# Design review of a minibinder against a Clostridium gasigenes DUF2922 domain-containing protein

Target sequence: MVERVLNMKFNDAAEGKFTFAIKDVKPEIKDEDIATAMESIITKDIFLSKGGKLRTKAEAKIVTKETTDVAL

Starting binder, 73 residues: GKFENGRYYVYDEKRGRYRPVPDEPPMRAPRYLAKQAKGAARLRIASDEERRELLEDLLEISDDPELKRLAEQ

Computed backbone of the complex, before any changes:
């Protein structure tokens, strides 16, 4: 079983960081799709970080966990 | 409990069988969005439509069944 989580990090107005995670990321997505989703998060302005509004994209990482059953 | 076919079941000890969780409202979009944010994130007061639009944008990158359910509400 492979689990794919996208961790998106943003800079807020006070140069602080805000992280938003999404599960079950599609395996076929491209970097541009991720960047577009991150810009949408900023533009829709639904989240407030401790330091205020989200300003820019800081980084994005896909964390993959593979779990394999071992026959006994 | 167990999760099966998109439905959560709990074991009913009195009846000796699993039963679906009674008709409780599904998690609403604000709680889902806050749960996925780490740290001391807050949500701006936004309309249901604004939140739905964000969920739909996230569905372009994710197959999360809970996200799909929330976007359809």
């Amino acid at each position: 079983m492979v689990e794919r989580v996208l961790n998106m990090k943003f800079n807020d107005a006070a140069e602080g960081k805000f992280t938003f995670a999404i599960k079950d990321v599609k395996p076929e997505i491209k970097d541009e799709d991720i960047a577009t989703a991150m810009e949408s998060i900023i533009t829709k302005d639904i989240f407030l970080s401790k330091g205020g509004k989200l300003r820019t994209k800081a980084e994005a990482k896909i964390v993959t966990k593979e779990t394999t059953d071992v026959a006994l | 409990g167990k999760f099966e076919n998109g439905r959560y079941y709990v074991y009913d000890e009195k009846r000796g069988r699993y039963r679906p969780v009674p008709d409780e409202p599904p998690m609403r979009a604000p709680r889902y969005l806050a749960k996925q944010a780490k740290g001391a994130a807050r949500l701006r007061i936004a309309s249901d439509e604004e939140r739905r639009e964000l969920l739909e944008d996230l569905l372009e990158i994710s197959d999360d069944p809970e996200l799909k359910r929330l976007a359809e509400q």

The site on this DUF2922 domain-containing protein included two strand segments, Phe18 to Lys23 and Phe47 to Ser49, a helix bearing Asp33, Ala37, Ser40, Ile41 and Lys44, and the adjoining loops. It offered backbone groups for hydrogen bonding, hydrophobic side chains such as Phe18, Phe20, Ile46 and Phe47, and charged ones such as Asp24, Lys26 and Asp45. All structures here were modeled, so every effect on binding should be read as a prediction.

## The binder's first helix and the target's strands

Trial 1 made the substitution Pro30Met, and predicted affinity increased sharply. Proline, in the binder's first helix, had made no consistent contact with the target, whereas methionine lay against target Ile46. Binder Arg51 also reached Ile46, and binder Arg44 gained a salt bridge to target Asp45, although binder Gln36 and Leu58 left target Phe20. A long, flexible, nonpolar side chain probably helped cover this hydrophobic patch, and removing proline may also have suited the helix. This became the best design so far.

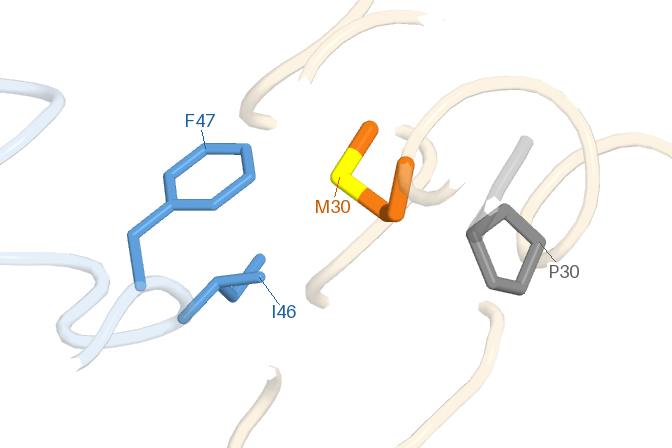
Binder Pro30Met beside target Ile46 and Phe47, with the old side chain in gray, the new one in orange and target residues in blue. The close-ups each come from a single predicted structure, whose polar contacts are dashed; the description keeps to bonds found in a majority of the models.

Trial 2 tested Gln36Ile/Ser62Ala, which brought a large decrease in predicted affinity. In the first helix, isoleucine kept the backbone hydrogen bond to target Ala21 but packed against Phe20 instead of Ala21. In the loop after the second helix, alanine lost serine's hydrogen bond to the backbone of target Lys23. The new links from binder Met30 and Arg44 to target Ile46 and Asp45 also disappeared. Either substitution could have been responsible, and neither was kept.

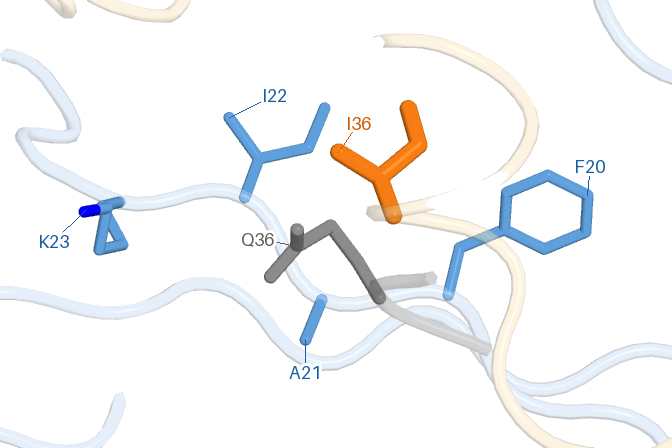
Binder Gln36Ile with target Phe20, Ala21, Ile22 and Lys23.

## The binder's interface strand and surrounding loops

With Lys38Arg/Leu43Arg/Glu60His in trial 3, predicted affinity decreased steeply. Binder Arg38 retained the backbone hydrogen bond to target Thr19 but no longer packed against it, while binder His60 added a hydrogen bond and packing with target Asp33. On the binder's interface strand, Leu43 had rested on target Phe47, but arginine only grazed Ile46 and Leu48. Trading that hydrophobic contact for a charge was a plausible cause, though it was not tested alone. All three were dropped.

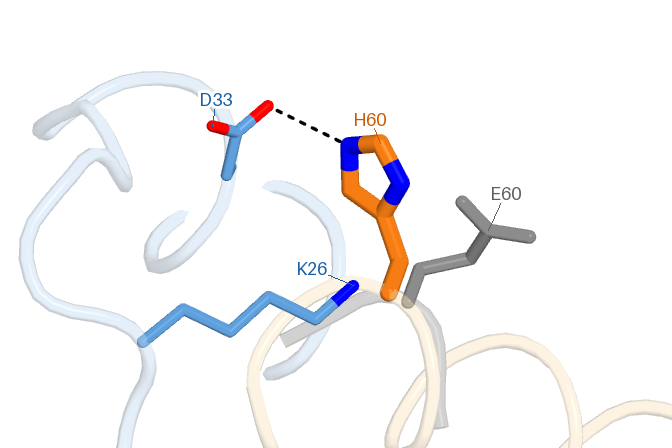
Binder Glu60His near target Lys26 and Asp33.

Trial 4 introduced Arg42Leu/Asp63Trp, and predicted affinity decreased. Leucine preserved the strand's backbone pairing and packing with target Leu48 but gave up arginine's hydrogen bond to the backbone of target Ser49. Tryptophan kept its loop's contacts with target Asp24 and Lys26 and extended to Pro27. Elsewhere, binder Met30 parted from target Ile46, and the salt bridge to target Asp45 broke. Those losses may have outweighed the extra packing, and the pair was discarded.

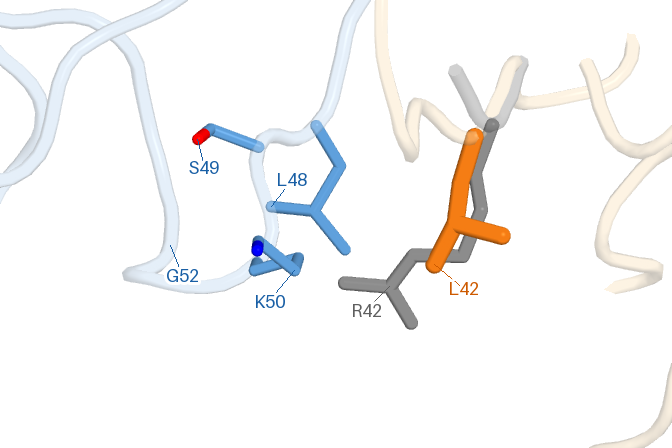
Binder Arg42Leu alongside target Leu48, Ser49, Lys50 and Gly52.

Trial 5 combined Tyr32Ile/Ala40Glu/Glu50Asp and gave an increase in predicted affinity. These positions, in the first helix, a loop and the second helix respectively, had at most glancing contact with the target before or after. Binder Glu40 lay near target Lys50, where a negative charge might help, but formed no salt bridge. Binder Gln36 gained a hydrogen bond to the backbone of target Ala21, and binder Ala37 met target Phe20, while some packing on target Ile22 and Lys23 was lost. The contacts did not clearly explain the gain. All three substitutions joined Met30 in the best design so far.

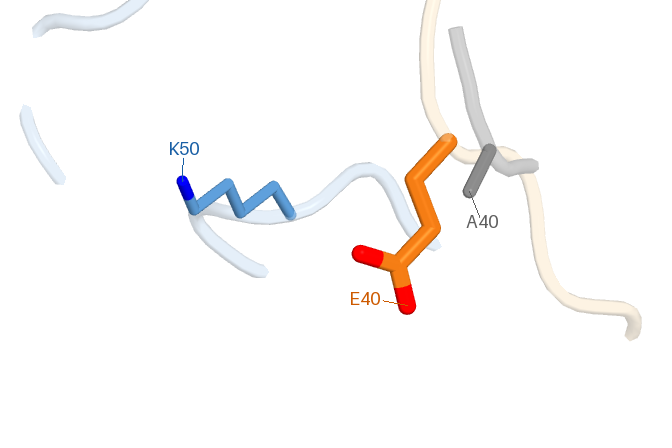
Binder Ala40Glu and target Lys50.

Arg44Tyr, the sole substitution in trial 6, decreased predicted affinity substantially. From the loop just after the binder's strand, arginine had formed a salt bridge with target Asp45, hydrogen bonded to its backbone, and lain across Asp45, Ile46 and Leu48. Tyrosine retained only the backbone pairing with Ile46 and the packing on Leu48. A rigid, neutral ring apparently could not replace a flexible chain ending in a positive charge, so arginine stayed.

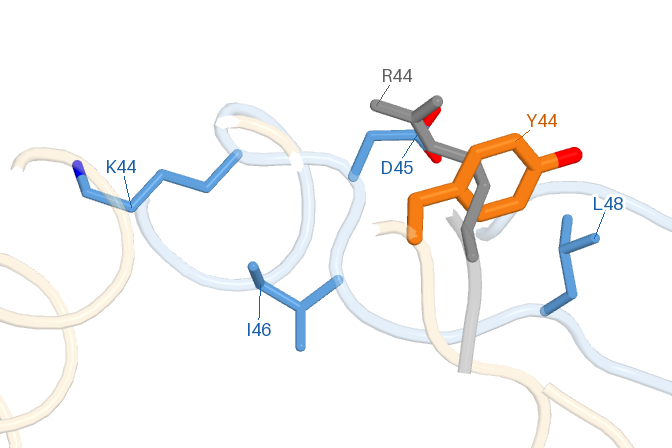
Binder Arg44Tyr with target Lys44, Asp45, Ile46 and Leu48.

## The binder's second helix and the target's helix

In trial 7, Glu40Ile/Glu60Thr/Ile61Glu produced a large decrease in predicted affinity. The binder could not be placed reliably, leaving its new contacts unknown. Beforehand, binder Glu40 and Glu60 had been peripheral, whereas Ile61, at the end of the second helix, had nestled against target Ile29, Asp33 and Ala37. Glutamate there would remove hydrophobic packing and put a negative charge near Asp33, which made it the likeliest suspect. None of the three was retained.

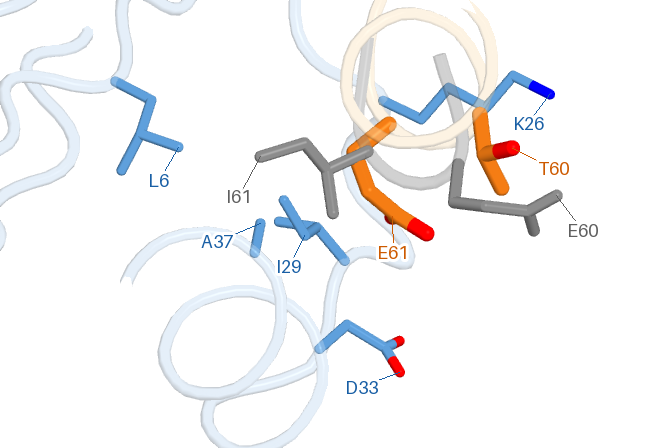
Binder Ile61Glu/Glu60Thr with target Leu6, Lys26, Ile29, Asp33 and Ala37.

Trial 8 tried Arg44Trp/Ile61Tyr, and predicted affinity again decreased greatly, with no trustworthy model of the complex. Tryptophan could not supply arginine's salt bridge to target Asp45, and tyrosine may have been too large for isoleucine's place against target Ile29, Asp33 and Ala37. Since an aromatic residue at binder position 44 had already fared poorly alone, this trial said little about Tyr61 itself. The best design so far was unchanged.

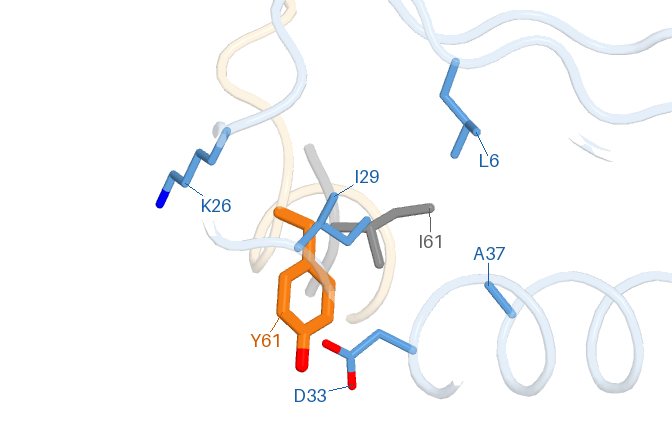
Binder Ile61Tyr amid target Leu6, Lys26, Ile29, Asp33 and Ala37.

Met30Ser/Asp50Glu/Asp57Lys followed in trial 9 and sharply decreased predicted affinity. Serine lost methionine's contacts with target Ile46 and Phe47, while binder position 50 remained marginal. Binder Asp57 had hydrogen bonded to target Ser40; lysine merely brushed that residue and brought a positive charge into the neighborhood of target Lys44. The binder also shifted, with its Ala29 replacing Gln36 as the backbone partner of target Ala21. Both lost packing and charge reversal could have contributed, and the set was rejected.

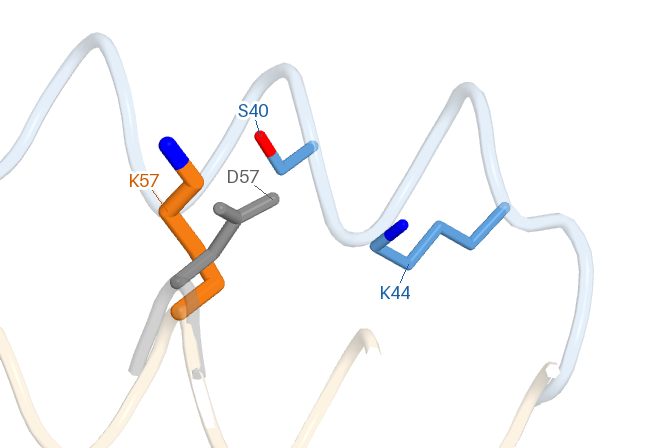
Binder Asp57Lys near target Ser40 and Lys44.

Trial 10, Glu40Lys/Asp57Thr/Ser62Ala, left predicted affinity essentially unchanged. Binder Lys40 stayed at the fringe of the interface. Threonine exchanged the hydrogen bond to target Ser40 for packing on target Ala37, and alanine exchanged the bond to target Lys23 for packing on Ile22 and Val25. Nonpolar contacts may have offset the lost polar ones. In this combination, at least, neither hydrogen bond nor the negative charge at binder position 40 appeared essential. The substitutions were not carried forward.

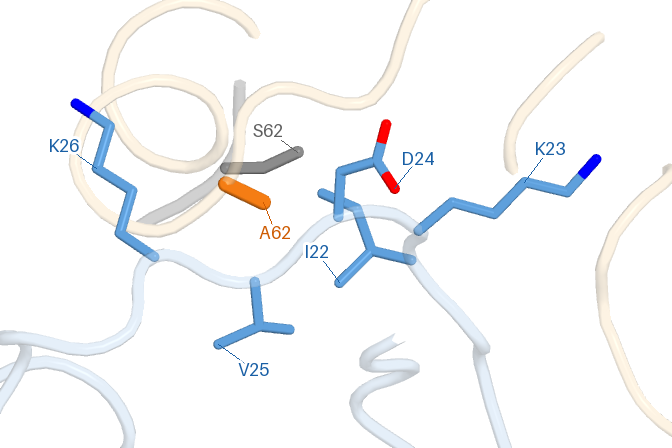
Binder Ser62Ala along target Ile22, Lys23, Asp24, Val25 and Lys26.

## The target strand from Phe18 to Lys23

Trial 11 made Ala37Ser/Lys38Tyr, and a steep decrease in predicted affinity followed. In the loop after the first helix, binder Ala37 had touched both target Phe18 and Phe20, but serine touched only Phe18. Tyrosine reproduced lysine's backbone hydrogen bond and packing with target Thr19, while binder Gln36 lost its backbone pairing with target Ala21. A hydroxyl may have been unwelcome beside the two aromatic rings, or tyrosine may have disturbed the loop. Neither was kept.

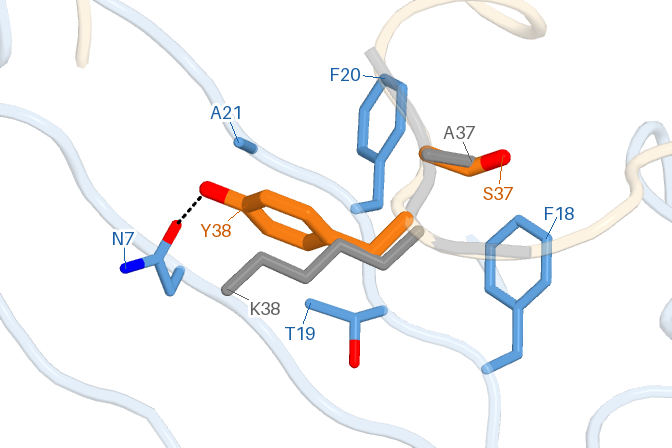
Binder Ala37Ser/Lys38Tyr with target Asn7, Phe18, Thr19, Phe20 and Ala21.

For Gln36Trp/Glu53Gln/Pro65His in trial 12, predicted affinity decreased by a wide margin. Tryptophan kept the backbone pairing with target Ala21 but lost glutamine's additional hydrogen bond, and it leaned on Phe20 and Ile22 rather than Ala21 and Lys23. In the second helix, binder Gln53 still touched target Lys44 but could not form a salt bridge. Binder His65, in the third helix, made no lasting contact. The lost polar interactions offered a possible explanation, although their effects could not be separated. The best design so far stood.

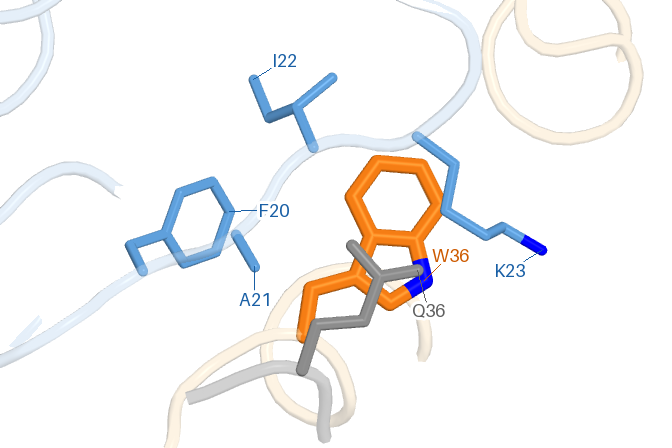
Binder Gln36Trp beside target Phe20, Ala21, Ile22 and Lys23.

## The patch around target Ile46 and Phe47

Trial 13 tested Met30Val alone, and predicted affinity decreased sharply. Methionine had covered target Ile46 and Phe47, whereas valine scarcely reached Ile46. Binder Gln36 and Ala37 also lost some of their hold on the target strand. Together with the proline and serine variants, this suggested that the position needed length as well as hydrophobicity. Valine's branching close to the backbone is also generally less favorable in a helix. Methionine was retained.

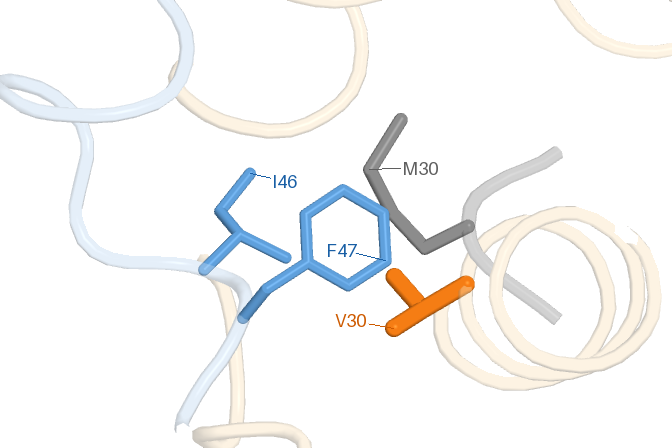
Binder Met30Val with target Ile46 and Phe47.

Leu43Phe, in trial 14, caused a large decrease in predicted affinity. The ring kept leucine's contact with target Phe47 and added Ile46, so its own contacts did not explain the result. Among other rearrangements, binder Met30 lost target Phe47, and binder Gln36 lost a hydrogen bond to the backbone of target Ala21. The bulkier residue may have crowded its neighbors, and leucine stayed.

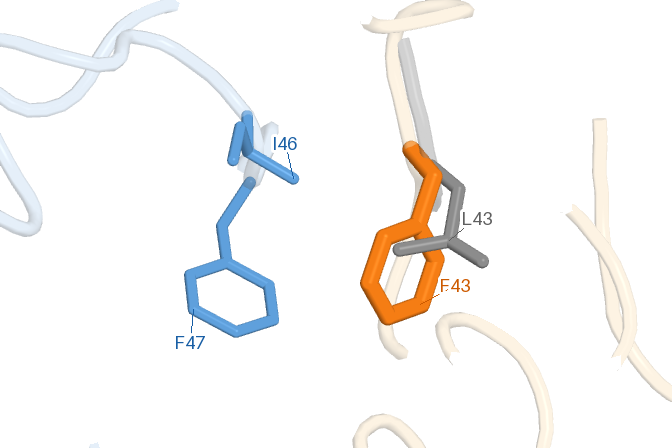
Binder Leu43Phe next to target Ile46 and Phe47.

Trial 15 introduced Leu54Phe, which decreased predicted affinity greatly and left the binding arrangement uncertain. From the binder's second helix, leucine had fitted among target Ser40, Ile41, Lys44 and Ile46. That space probably could not accommodate a rigid aromatic ring, though no dependable structure was available to confirm it. The substitution was discarded.

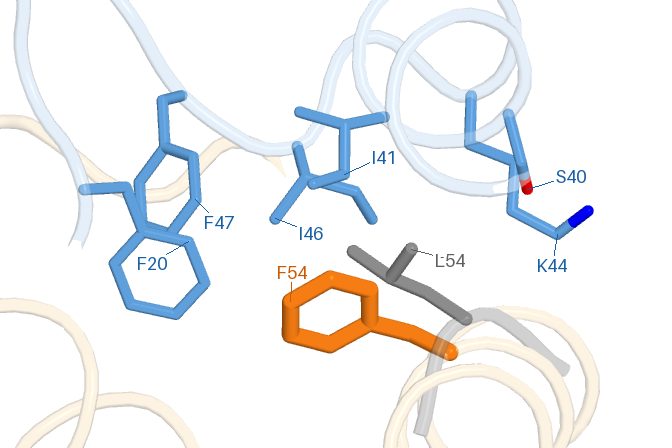
Binder Leu54Phe among target Phe20, Ser40, Ile41, Lys44, Ile46 and Phe47.

Trial 16 tested Ala41Val/Arg44Lys, and predicted affinity increased. On the binder's strand, alanine had contacted only target Phe18, while valine spanned Phe18 and Phe47. Binder Lys44 lost arginine's hydrogen bond to the backbone of target Asp45, but preserved the salt bridge, the backbone pairing with Ile46 and the existing packing, and added Phe47. Binder Tyr11 reached target Leu48, although binder Met30 lost Phe47 and Gln36 lost a hydrogen bond to target Ala21. Closer packing on the aromatic patch with the charge pair intact was a plausible reason, but neither substitution could be credited separately. Both were kept.

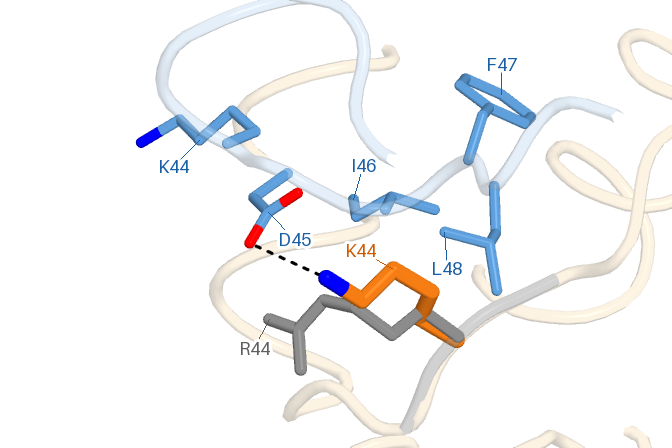
Binder Arg44Lys with target Lys44, Asp45, Ile46, Phe47 and Leu48.

## The whole interface

The design from trial 16 was the best overall. It carried Pro30Met/Tyr32Ile/Ala40Glu/Ala41Val/Arg44Lys/Glu50Asp, had a confidently modeled interface, and showed a large increase in predicted affinity over the start.

Final binder sequence: GKFENGRYYVYDEKRGRYRPVPDEPPMRAMRILAKQAKGEVRLKIASDEDRRELLEDLLEISDDPELKRLAEQ

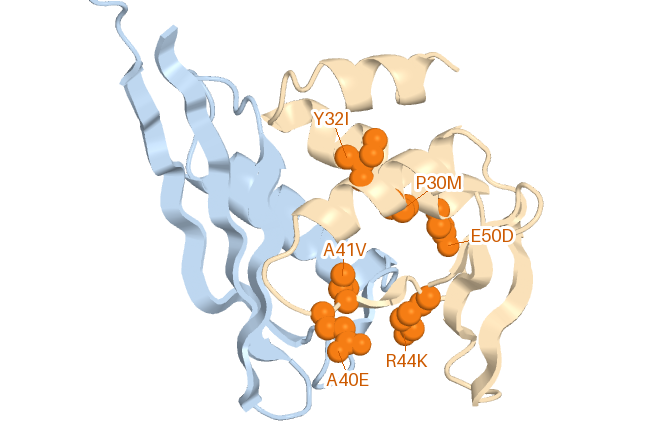
The final complex, with the target in pale blue, the binder in pale orange and side chains that differ from the start as orange spheres.

The predictions favored a binder that covered target Phe18, Phe20, Ile46 and Phe47 with nonaromatic hydrophobic side chains of suitable size. Single substitutions gave the clearest support to a long methionine at binder position 30, leucines at 43 and 54, and a flexible, positively charged residue at 44 facing target Asp45. Combined substitutions gave weaker support to binder Gln36, a small nonpolar Ala37, Val41, Glu53 opposite target Lys44, and Ile61 against the target helix. Backbone hydrogen bonds from binder positions 38, 42, 44, 61 and 63 aligned these contacts across the site, while positions 40, 57 and 62 seemed more permissive.

The predictions disfavored aromatic rings at binder positions 43, 44 and 54 and short side chains at 30. Less certainly, they also argued against large hydrophobic residues at 36, a polar residue at 37, and charges at 43 or 61.